A tyrosine on a strand of the target, an IstB-like ATP-binding domain-containing protein from Coriobacteriales, lies between the two halves of the binding site. On one side, the first strand of a 66-residue minibinder pairs with the target backbone. On the other, the binder's second helix rests on a largely hydrophobic surface. All structures and binding outcomes described here are computed, not measured.

Target sequence: MGRAEVVLLISKTGCGKSFLCQALGNAACSKLIPTRYLRLADVFDRLNRSRAFDAASYYSFIDDLKSVQLLILDDFLTTPIATQNAVDLFEILEGCNEKVATLIASQLEPHEWYLWIEGESMADSILGRVASAARRYDLDGPDMRRYFAKDMPEL

Starting binder: MEKKFPIKYKVDDGKKVKEVEGDYTKEQLEKLLKEADEEAKNSKKSDSKSIFISRLIFEVLIEFLQ

The two are predicted to dock like this:
Amino acid sequence: MGRAEVVLLISKTGCGKSFLCQALGNAACSKLIPTRYLRLADVFDRLNRSRAFDAASYYSFIDDLKSVQLLILDDFLTTPIATQNAVDLFEILEGCNEKVATLIASQLEPHEWYLWIEGESMADSILGRVASAARRYDLDGPDMRRYFAKDMPEL
Amino acid sequence: MEKKFPIKYKVDDGKKVKEVEGDYTKEQLEKLLKEADEEAKNSKKSDSKSIFISRLIFEVLIEFLQ
């Protein structure tokens, strides 16, 4: 039984989740760690446009996602995804397994993600990669921007 | 005055499950970071990426509580 090297960041309120994810990305970049932060829907938009352009563009973007040391996927599976994008997601997760440190952030718990993945077999494959994450952090606090606003350095 | 950050985390390394919930002070987060550093030294390759992310989380939260 393989264990995913994925870390889950779950925030049911959603407040501050994206702020923390971006702060984590910035901290990694300041350490010169190649990092990519993307909202999952934006990943699919990029893939759909790249696929419509040509196959080389599609695979180039997939390869770029796998080339970093830290991949942060925000707003994970909070809305329905098409069958093609479920295949894309599986390809990304499979390619990153054991190669790319992957942080997945969502307002929904893993058992709720089934609602948004078309195809039962594909959903099982995707969730097998992420639902048994070794580490899970739940952020159940208030608006995280209020927590950070007083102490946050100016950009 | 003591700032705290509310967090709940669960670690399941396949042998045991550690589940911690609470409001964390800077000092408590520094302890968690030191524990993660020790875990990284003792771990094999299989957990290294999740430990790296955990360390990064603790570092960022400590910075925000300064």
């Amino acid at each position: 039984m393989g264990r995913a090297e994925v870390v889950l960041l779950i925030s049911k309120t959603g407040c501050g989740k994206s702020f923390l994810c971006q702060a984590l990305g910035n901290a990694a970049c300041s350490k010169l760690i190649p990092t990519r932060y993307l909202r999952l829907a934006d990943v699919f938009d990029r893939l759909n446009r790249s696929r419509a352009f040509d196959a080389a563009s599609y695979y180039s973007f997939i390869d770029d996602l796998k080339s970093v040391q830290l991949l942060i996927l925000d707003d994970f599976l909070t809305t329905p995804i098409a069958t093609q994008n479920a295949v894309d997601l599986f390809e990304i997760l499979e390619g990153c397994n054991e190669k790319v440190a992957t942080l997945i952030a969502s307002q929904l718990e893993p058992h709720e993600w089934y609602l948004w993945i078309e195809g039962e077999s594909m959903a099982d494959s995707i969730l097998g990669r992420v639902a048994s994450a070794a580490r899970r952090y739940d952020l159940d606090g208030p608006d995280m921007r209020r927590y950070f606003a007083k102490d946050m350095p100016e950009l | 005055m003591e700032k705290k950050f509310p967090i709940k985390y669960k670690v399941d390394d396949g042998k045991k499950v550690k589940e911690v919930e609470g409001d964390y002070t800077k000092e408590q987060l520094e302890k968690l970071l030191k524990e993660a550093d020790e875990e990284a030294k003792n771990s094999k390759k299989s957990d290294s990426k999740s430990i790296f992310i955990s360390r990064l989380i603790f570092e960022v939260l400590i910075e925000f509580l300064q």

Every mutation is in the binder and is made on the baseline, the best design so far.

## Design 1: positions 13 and 59

Aspartate 13 to glutamine changes a loop residue whose backbone hydrogen-bonds to target Arg3; glutamate 59 to serine changes a helix residue salt-bridged to target Lys31. Affinity is estimated to be close to the baseline's. Neither new residue holds a steady contact, suggesting that both interactions are dispensable. The starting binder remains the baseline.

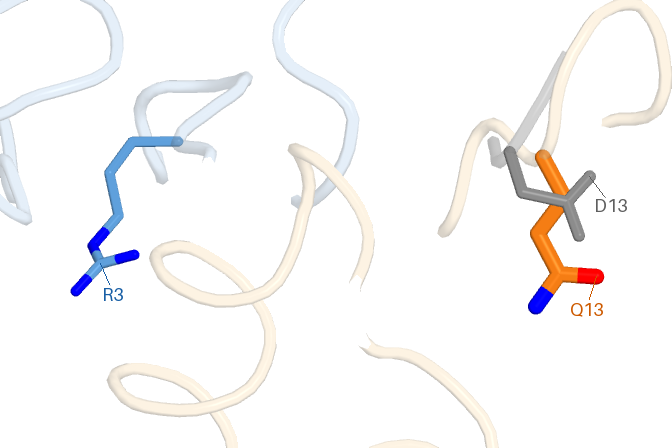
Aspartate 13 to glutamine near target Arg3, with the old side chain gray, the new one orange and target residues blue. In every panel, a dashed line is a polar contact in that particular model; the discussion ignores those that don't recur across predictions.

## Design 2: positions 10 and 47

Lysine 10 to arginine falls where the strand pairs with target Arg136, and aspartate 47 to arginine at a helix position without steady contacts. Next to the baseline, this variant is predicted to bind better. Arg10 keeps the pairing, and Arg47 adds a backbone hydrogen bond to target Glu5. Replacing an acid near that glutamate may help, though neither mutation is isolated. Both are carried forward.

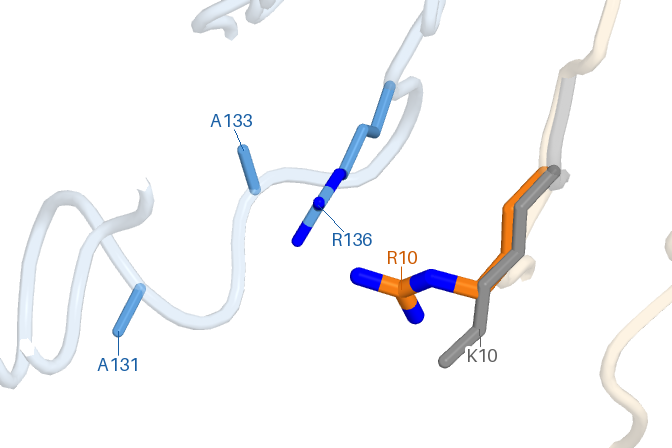
Lysine 10 to arginine, with target Ala131, Ala133 and Arg136.

## Design 3: positions 11 and 64

Valine 11 to alanine shortens a side chain lying against target Arg135; phenylalanine 64 to tyrosine alters a ring touching target Phe19 and Phe148. The modelled complex is less tight than the baseline. Ala11 only grazes the target, while Tyr64 trades Phe19 for Tyr147. Either loss of packing could be responsible, and both mutations are dropped.

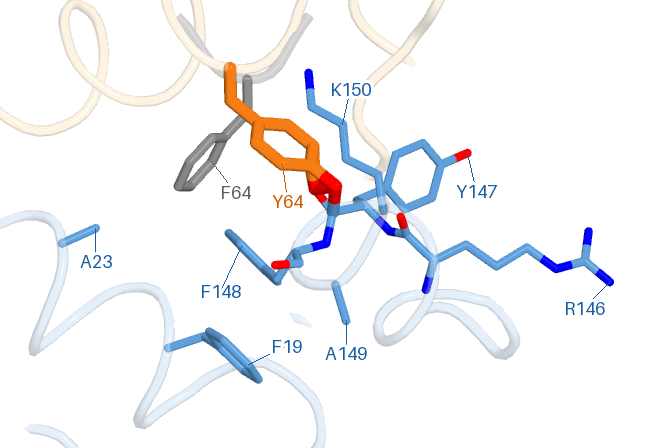
Phenylalanine 64 to tyrosine, with target residues including Phe19, Tyr147 and Phe148.

## Design 4: positions 9 and 11

Tyrosine 9 to glutamine and valine 11 to isoleucine change strand residues resting on target Tyr137 and Arg135, respectively. Predicted binding improves. Both keep their partners, so the contacts offer no clear explanation, although isoleucine may cover more of the arginine's aliphatic stem. Both mutations enter the baseline.

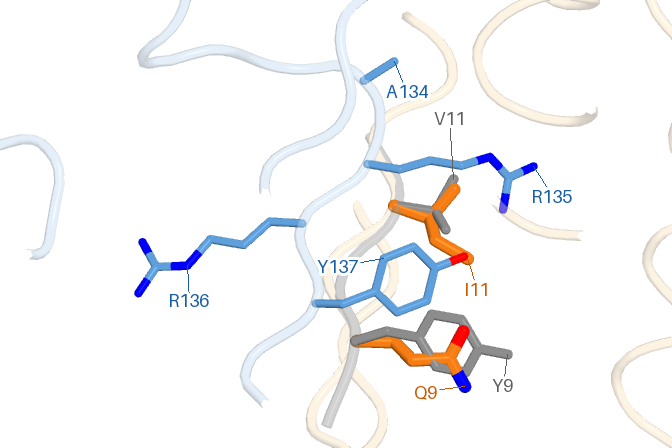
Tyrosine 9 to glutamine and valine 11 to isoleucine, beside target Ala134 through Tyr137.

## Design 5: positions 8 and 49

Lysine 8 to glutamate reverses a charge beside its pairing partner, target Asp138. Lysine 49 to isoleucine replaces a long side chain lying along target Glu98 through Ala101. The computed grip loosens sharply. Glu8 stays paired but brings acid close to acid, and Ile49 reaches only target Glu5 and Ala101. Repulsion and lost packing may both contribute, and the baseline stands.

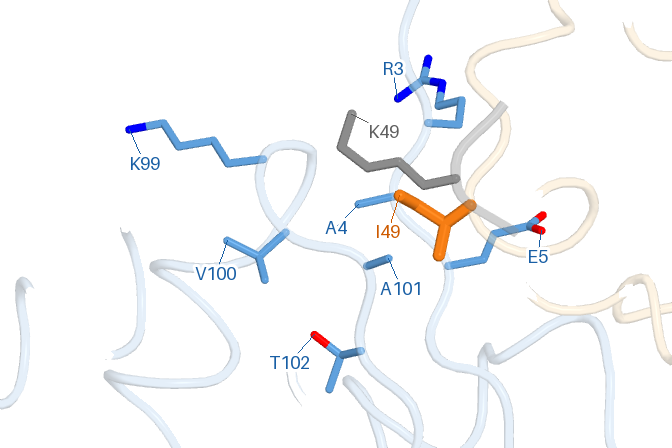
Lysine 49 to isoleucine, with target residues including Glu5, Lys99 and Ala101.

## Design 6: positions 10 and 47

Arginine 10 to glutamate changes the partner of target Arg136. Arginine 47 to tyrosine replaces a residue that, in this baseline, is salt-bridged to target Glu5 and close to Arg3. Estimated affinity falls far below the baseline's. Glu10 remains paired but sits near target Asp138, while Tyr47 gives up the bridge to rest on target Ala134. Both changes plausibly worsen the charge match, and neither is kept.

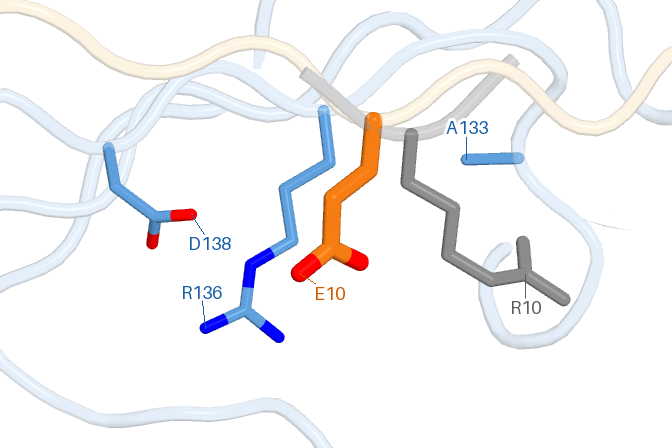
Arginine 10 to glutamate, with target Ala133, Arg136 and Asp138.

## Design 7: positions 12 and 49

Aspartate 12 to leucine affects a residue that touches target Arg3 and pairs with Ala134; lysine 49 to tryptophan replaces the side chain along the target's Glu98 loop. The variant is expected to bind worse than the baseline. Leu12 stays paired but leaves Arg3, and Trp49 shifts toward target Met1, Ile33 and Gln69. Binder Ile53 loses target Ala101, Thr102 and Leu103, perhaps because the bulky indole unseats the helix. The pair is discarded.

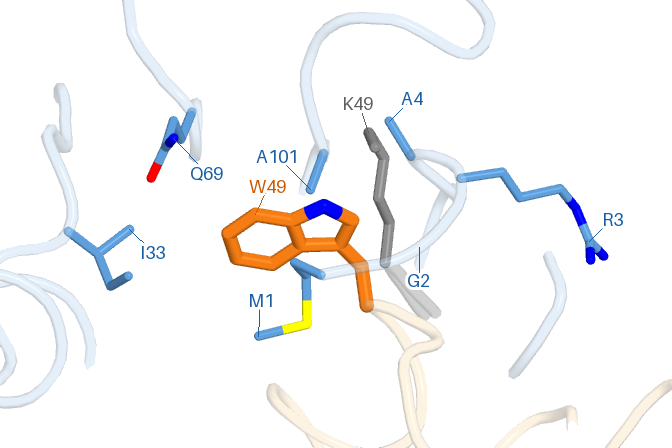
Lysine 49 to tryptophan, with target residues including Met1, Ile33, Gln69 and Ala101.

## Design 8: positions 3 and 56

Lysine 3 to methionine changes a loop residue touching target Tyr147, and leucine 56 to phenylalanine a helix residue against target Leu24, Ala27 and Lys31. The predicted complex holds together less tightly. Met3 makes no steady contact, and Phe56 leaves Leu24 while gaining target Ala28 and Ile33. The ring may fit this hollow less well than leucine does. The baseline is retained.

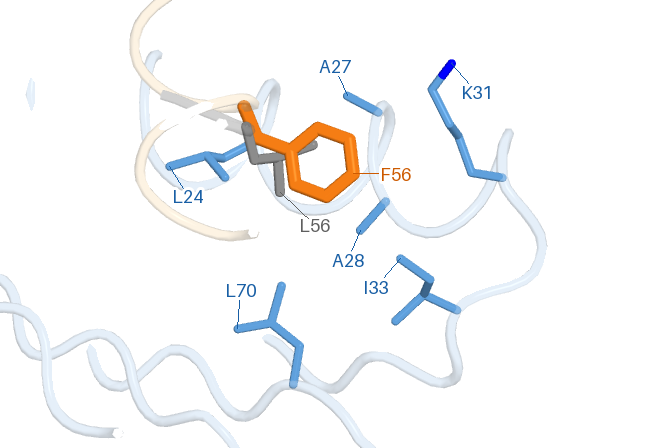
Leucine 56 to phenylalanine, with target residues including Leu24, Ala27, Lys31 and Ile33.

## Design 9: positions 7 and 58

Isoleucine 7 to phenylalanine alters a strand contact with target Leu139; phenylalanine 58 to tyrosine alters a helix contact with target Tyr137. Binding improves in the prediction. Phe7 now leans on Tyr137, and Tyr58 adds a hydrogen bond to it while keeping its packing. Enclosing that ring from both strand and helix is a likely reason, and the two mutations are adopted together.

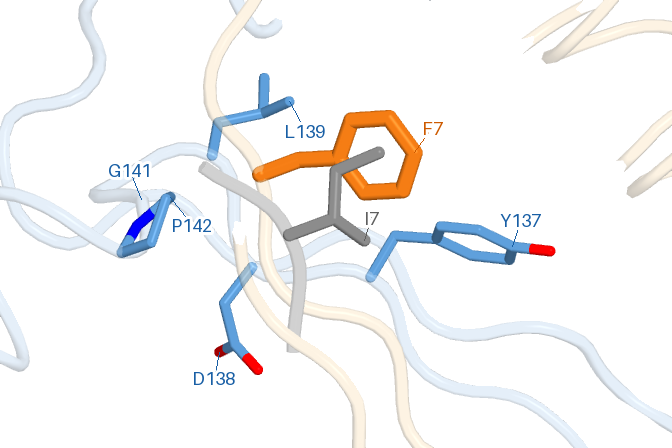
Isoleucine 7 to phenylalanine, with target residues including Tyr137 and Leu139.

## Design 10: positions 12 and 46

Aspartate 12 to lysine reverses a charge now salt-bridged to target Arg3, and serine 46 to glycine removes a side chain touching target Glu98. The modelled grip becomes much looser. Lys12 retains only its backbone pairing, and Gly46 hardly meets the target. The lost bridge may matter, as may glycine's tendency to destabilize helices. Neither mutation is kept.

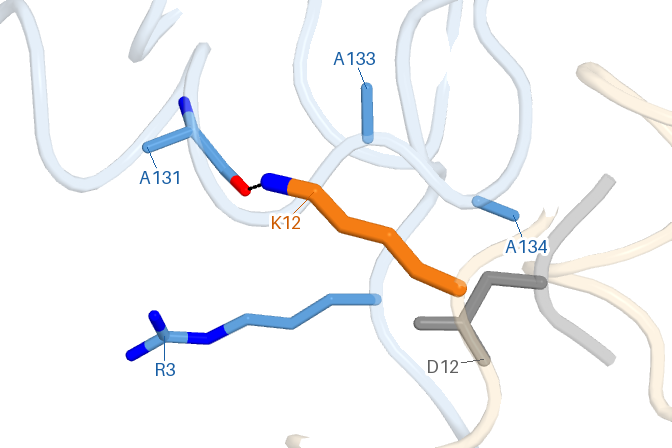
Aspartate 12 to lysine, with target Arg3, Ala131, Ala133 and Ala134.

## Design 11: positions 21 and 46

Glutamate 21 to tyrosine changes a second-strand residue with no steady contact; serine 46 to arginine again replaces the neighbour of target Glu98. Affinity is estimated to be lower than the baseline's. Tyr21 just brushes target Asp140 and Arg46 target Glu5, so the Glu98 contact seems to go uncompensated. The baseline is unchanged.

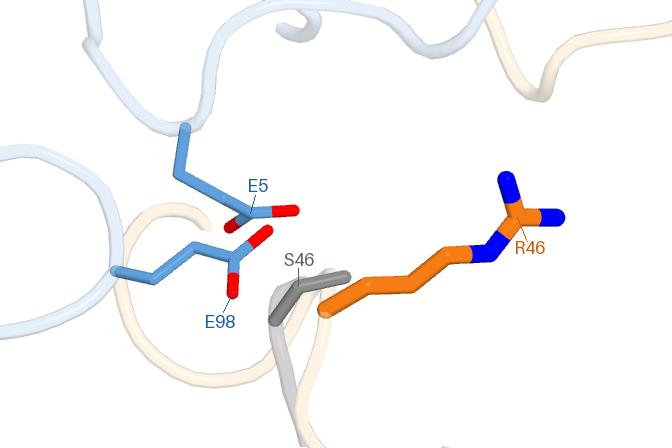
Serine 46 to arginine, with target Glu5 and Glu98.

## Design 12: positions 52 and 57

Phenylalanine 52 to leucine shrinks a helix residue on target Ile33 and Ala101, while isoleucine 57 to leucine reshapes one on target Leu24 and Tyr137. The variant is predicted to bind about as well as the baseline. Leu52 scarcely reaches its partners, but Leu57 adds target Leu20. The effects may be small or may cancel, and the baseline stays.

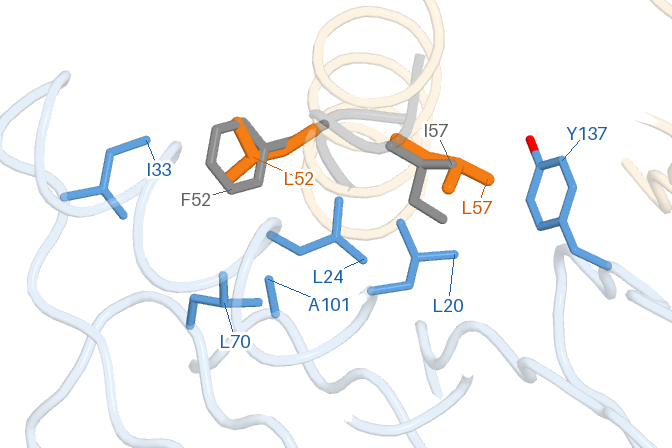
Isoleucine 57 to leucine and phenylalanine 52 to leucine, with target residues including Leu20, Leu24, Ile33 and Tyr137.

## Design 13: positions 10 and 14

Arginine 10 to aspartate changes the residue paired with target Arg136, and glycine 14 to serine a loop residue grazing target Arg3. The computed complex is far weaker, with no reliable binding arrangement from which to read contacts. An acid near target Asp138 is again a suspect, though the loop may also need glycine's flexibility. Both mutations are dropped.

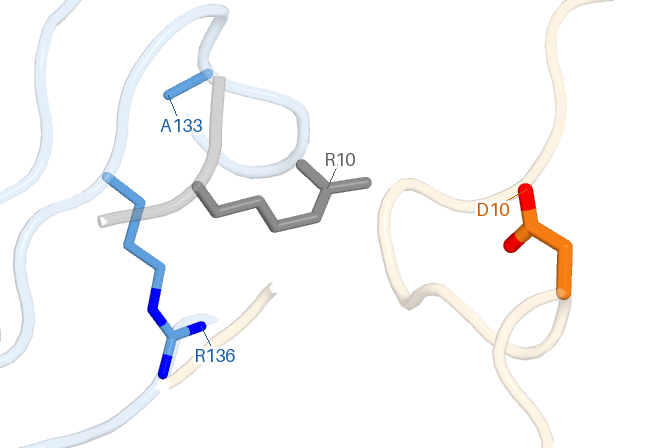
Arginine 10 to aspartate, laid onto the earlier design's pose, with target Ala133 and Arg136.

## Design 14: positions 7 and 12

Phenylalanine 7 to asparagine replaces a ring on target Tyr137, and aspartate 12 to lysine replaces the acid bridging to target Arg3. Predicted binding is greatly reduced, and the binder cannot be placed with confidence. Losing anchors toward both ends of the paired strand could explain this. The baseline stands.

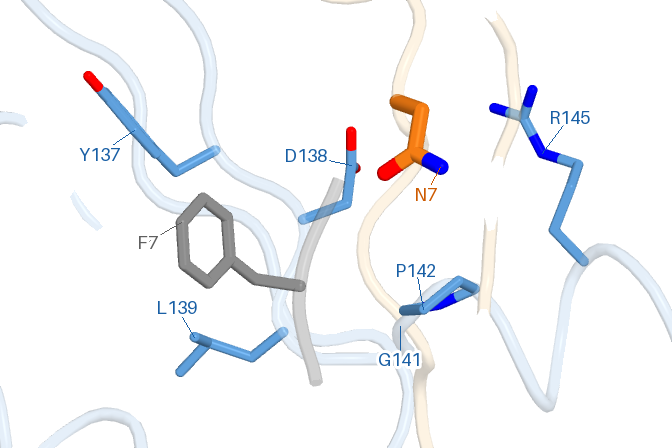
Phenylalanine 7 to asparagine, laid onto the earlier design's pose, with target residues including Tyr137 and Leu139.

## Design 15: positions 7 and 47

Phenylalanine 7 to lysine puts a charge in place of the ring on target Tyr137; arginine 47 to aspartate restores the original residue where the baseline only brushes target Glu5. The expected grip loosens severely, and the binder's position becomes uncertain. Lost aromatic packing and an acid near Glu5 are both possible causes. Neither mutation is retained.

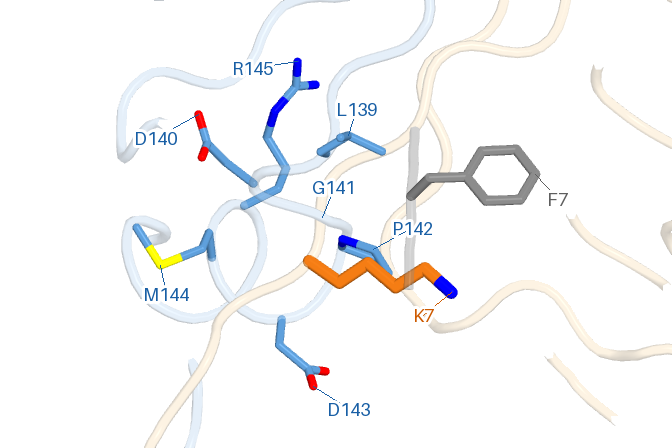
Phenylalanine 7 to lysine, laid onto the earlier design's pose, with target Leu139 through Arg145.

## Design 16: positions 21 and 56

Glutamate 21 to tyrosine, at a position lacking steady contacts, accompanies leucine 56 to glutamate, where the helix meets target Leu24, Ala27, Ala28 and Lys31. Estimated affinity is far lower, and no dependable arrangement emerges. Tyr21 was present in the milder decline of design 11, so a charge in the hydrophobic hollow is the likelier cause. The pair is discarded.

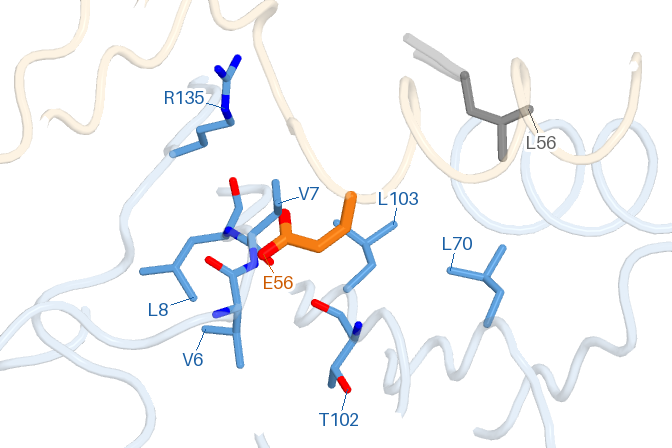
Leucine 56 to glutamate, laid onto the earlier design's pose, with target residues including Val7, Leu70 and Leu103.

## Design 17: positions 8 and 52

Lysine 8 to aspartate changes the partner of target Asp138, and phenylalanine 52 to leucine the contact with target Ile33 and Ala101. Next to the baseline, the variant is predicted to bind far worse. Asp8 stays paired and Leu52 makes only faint contact, but the binder shifts, losing holds on target Arg3, Leu24 and Arg135. Since design 12 tolerated Leu52, suspicion falls on the acid beside Asp138. Neither mutation is kept.

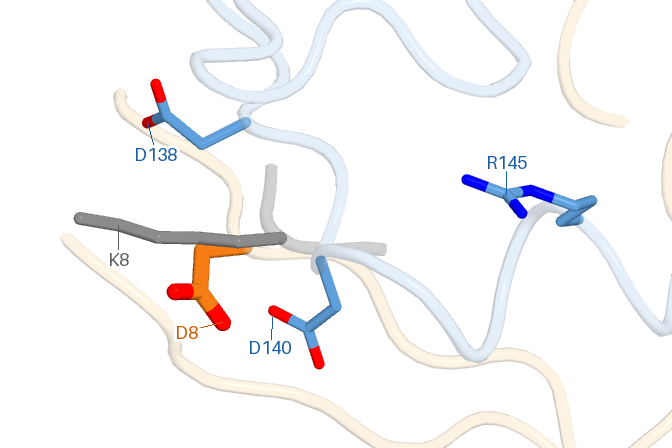
Lysine 8 to aspartate, with target Asp138, Asp140 and Arg145.

## What the target asks of a binder

Design 9 is the best overall, predicted to bind far better than the starting binder and with a confidently modelled interface. It carries Phe7, Gln9, Arg10, Ile11, Arg47 and Tyr58.

Final binder: MEKKFPFKQRIDDGKKVKEVEGDYTKEQLEKLLKEADEEAKNSKKSRSKSIFISRLIYEVLIEFLQ

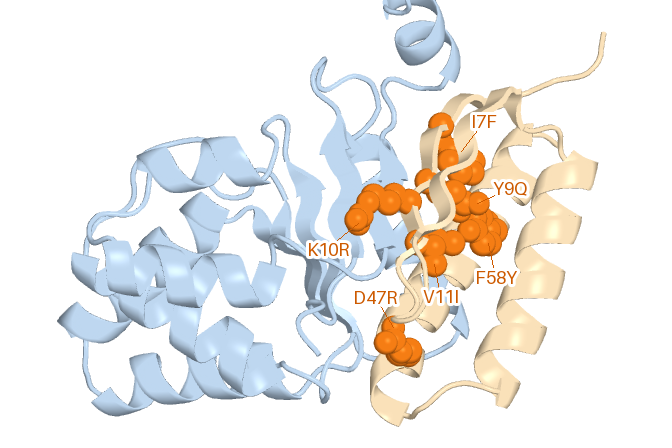
The final complex, with the target pale blue, the binder pale orange and side chains that differ from the start as orange spheres.

Because mutations came in pairs, preferences at single positions remain inferences. The predictions favor a strand paired through binder positions 8, 10 and 12, with basic side chains at 8 and 10 and an aspartate at 12 facing target Arg3. They favor surrounding target Tyr137 with aromatic rings at 7 and 58 and a hydrogen-bonding glutamine at 9, while isoleucine at 11 covers target Arg135.

Along the helix, the favored design keeps hydrophobic residues at 52, 53, 56, 57, 60 and 64, with serine at 46, arginine at 47 and lysine at 49 toward the target's Glu5 and Glu98. The models argue against acids at 8, 10 or 56, polar replacements at 7, loss of the aspartate at 12, and bulky rings at 49 or 56.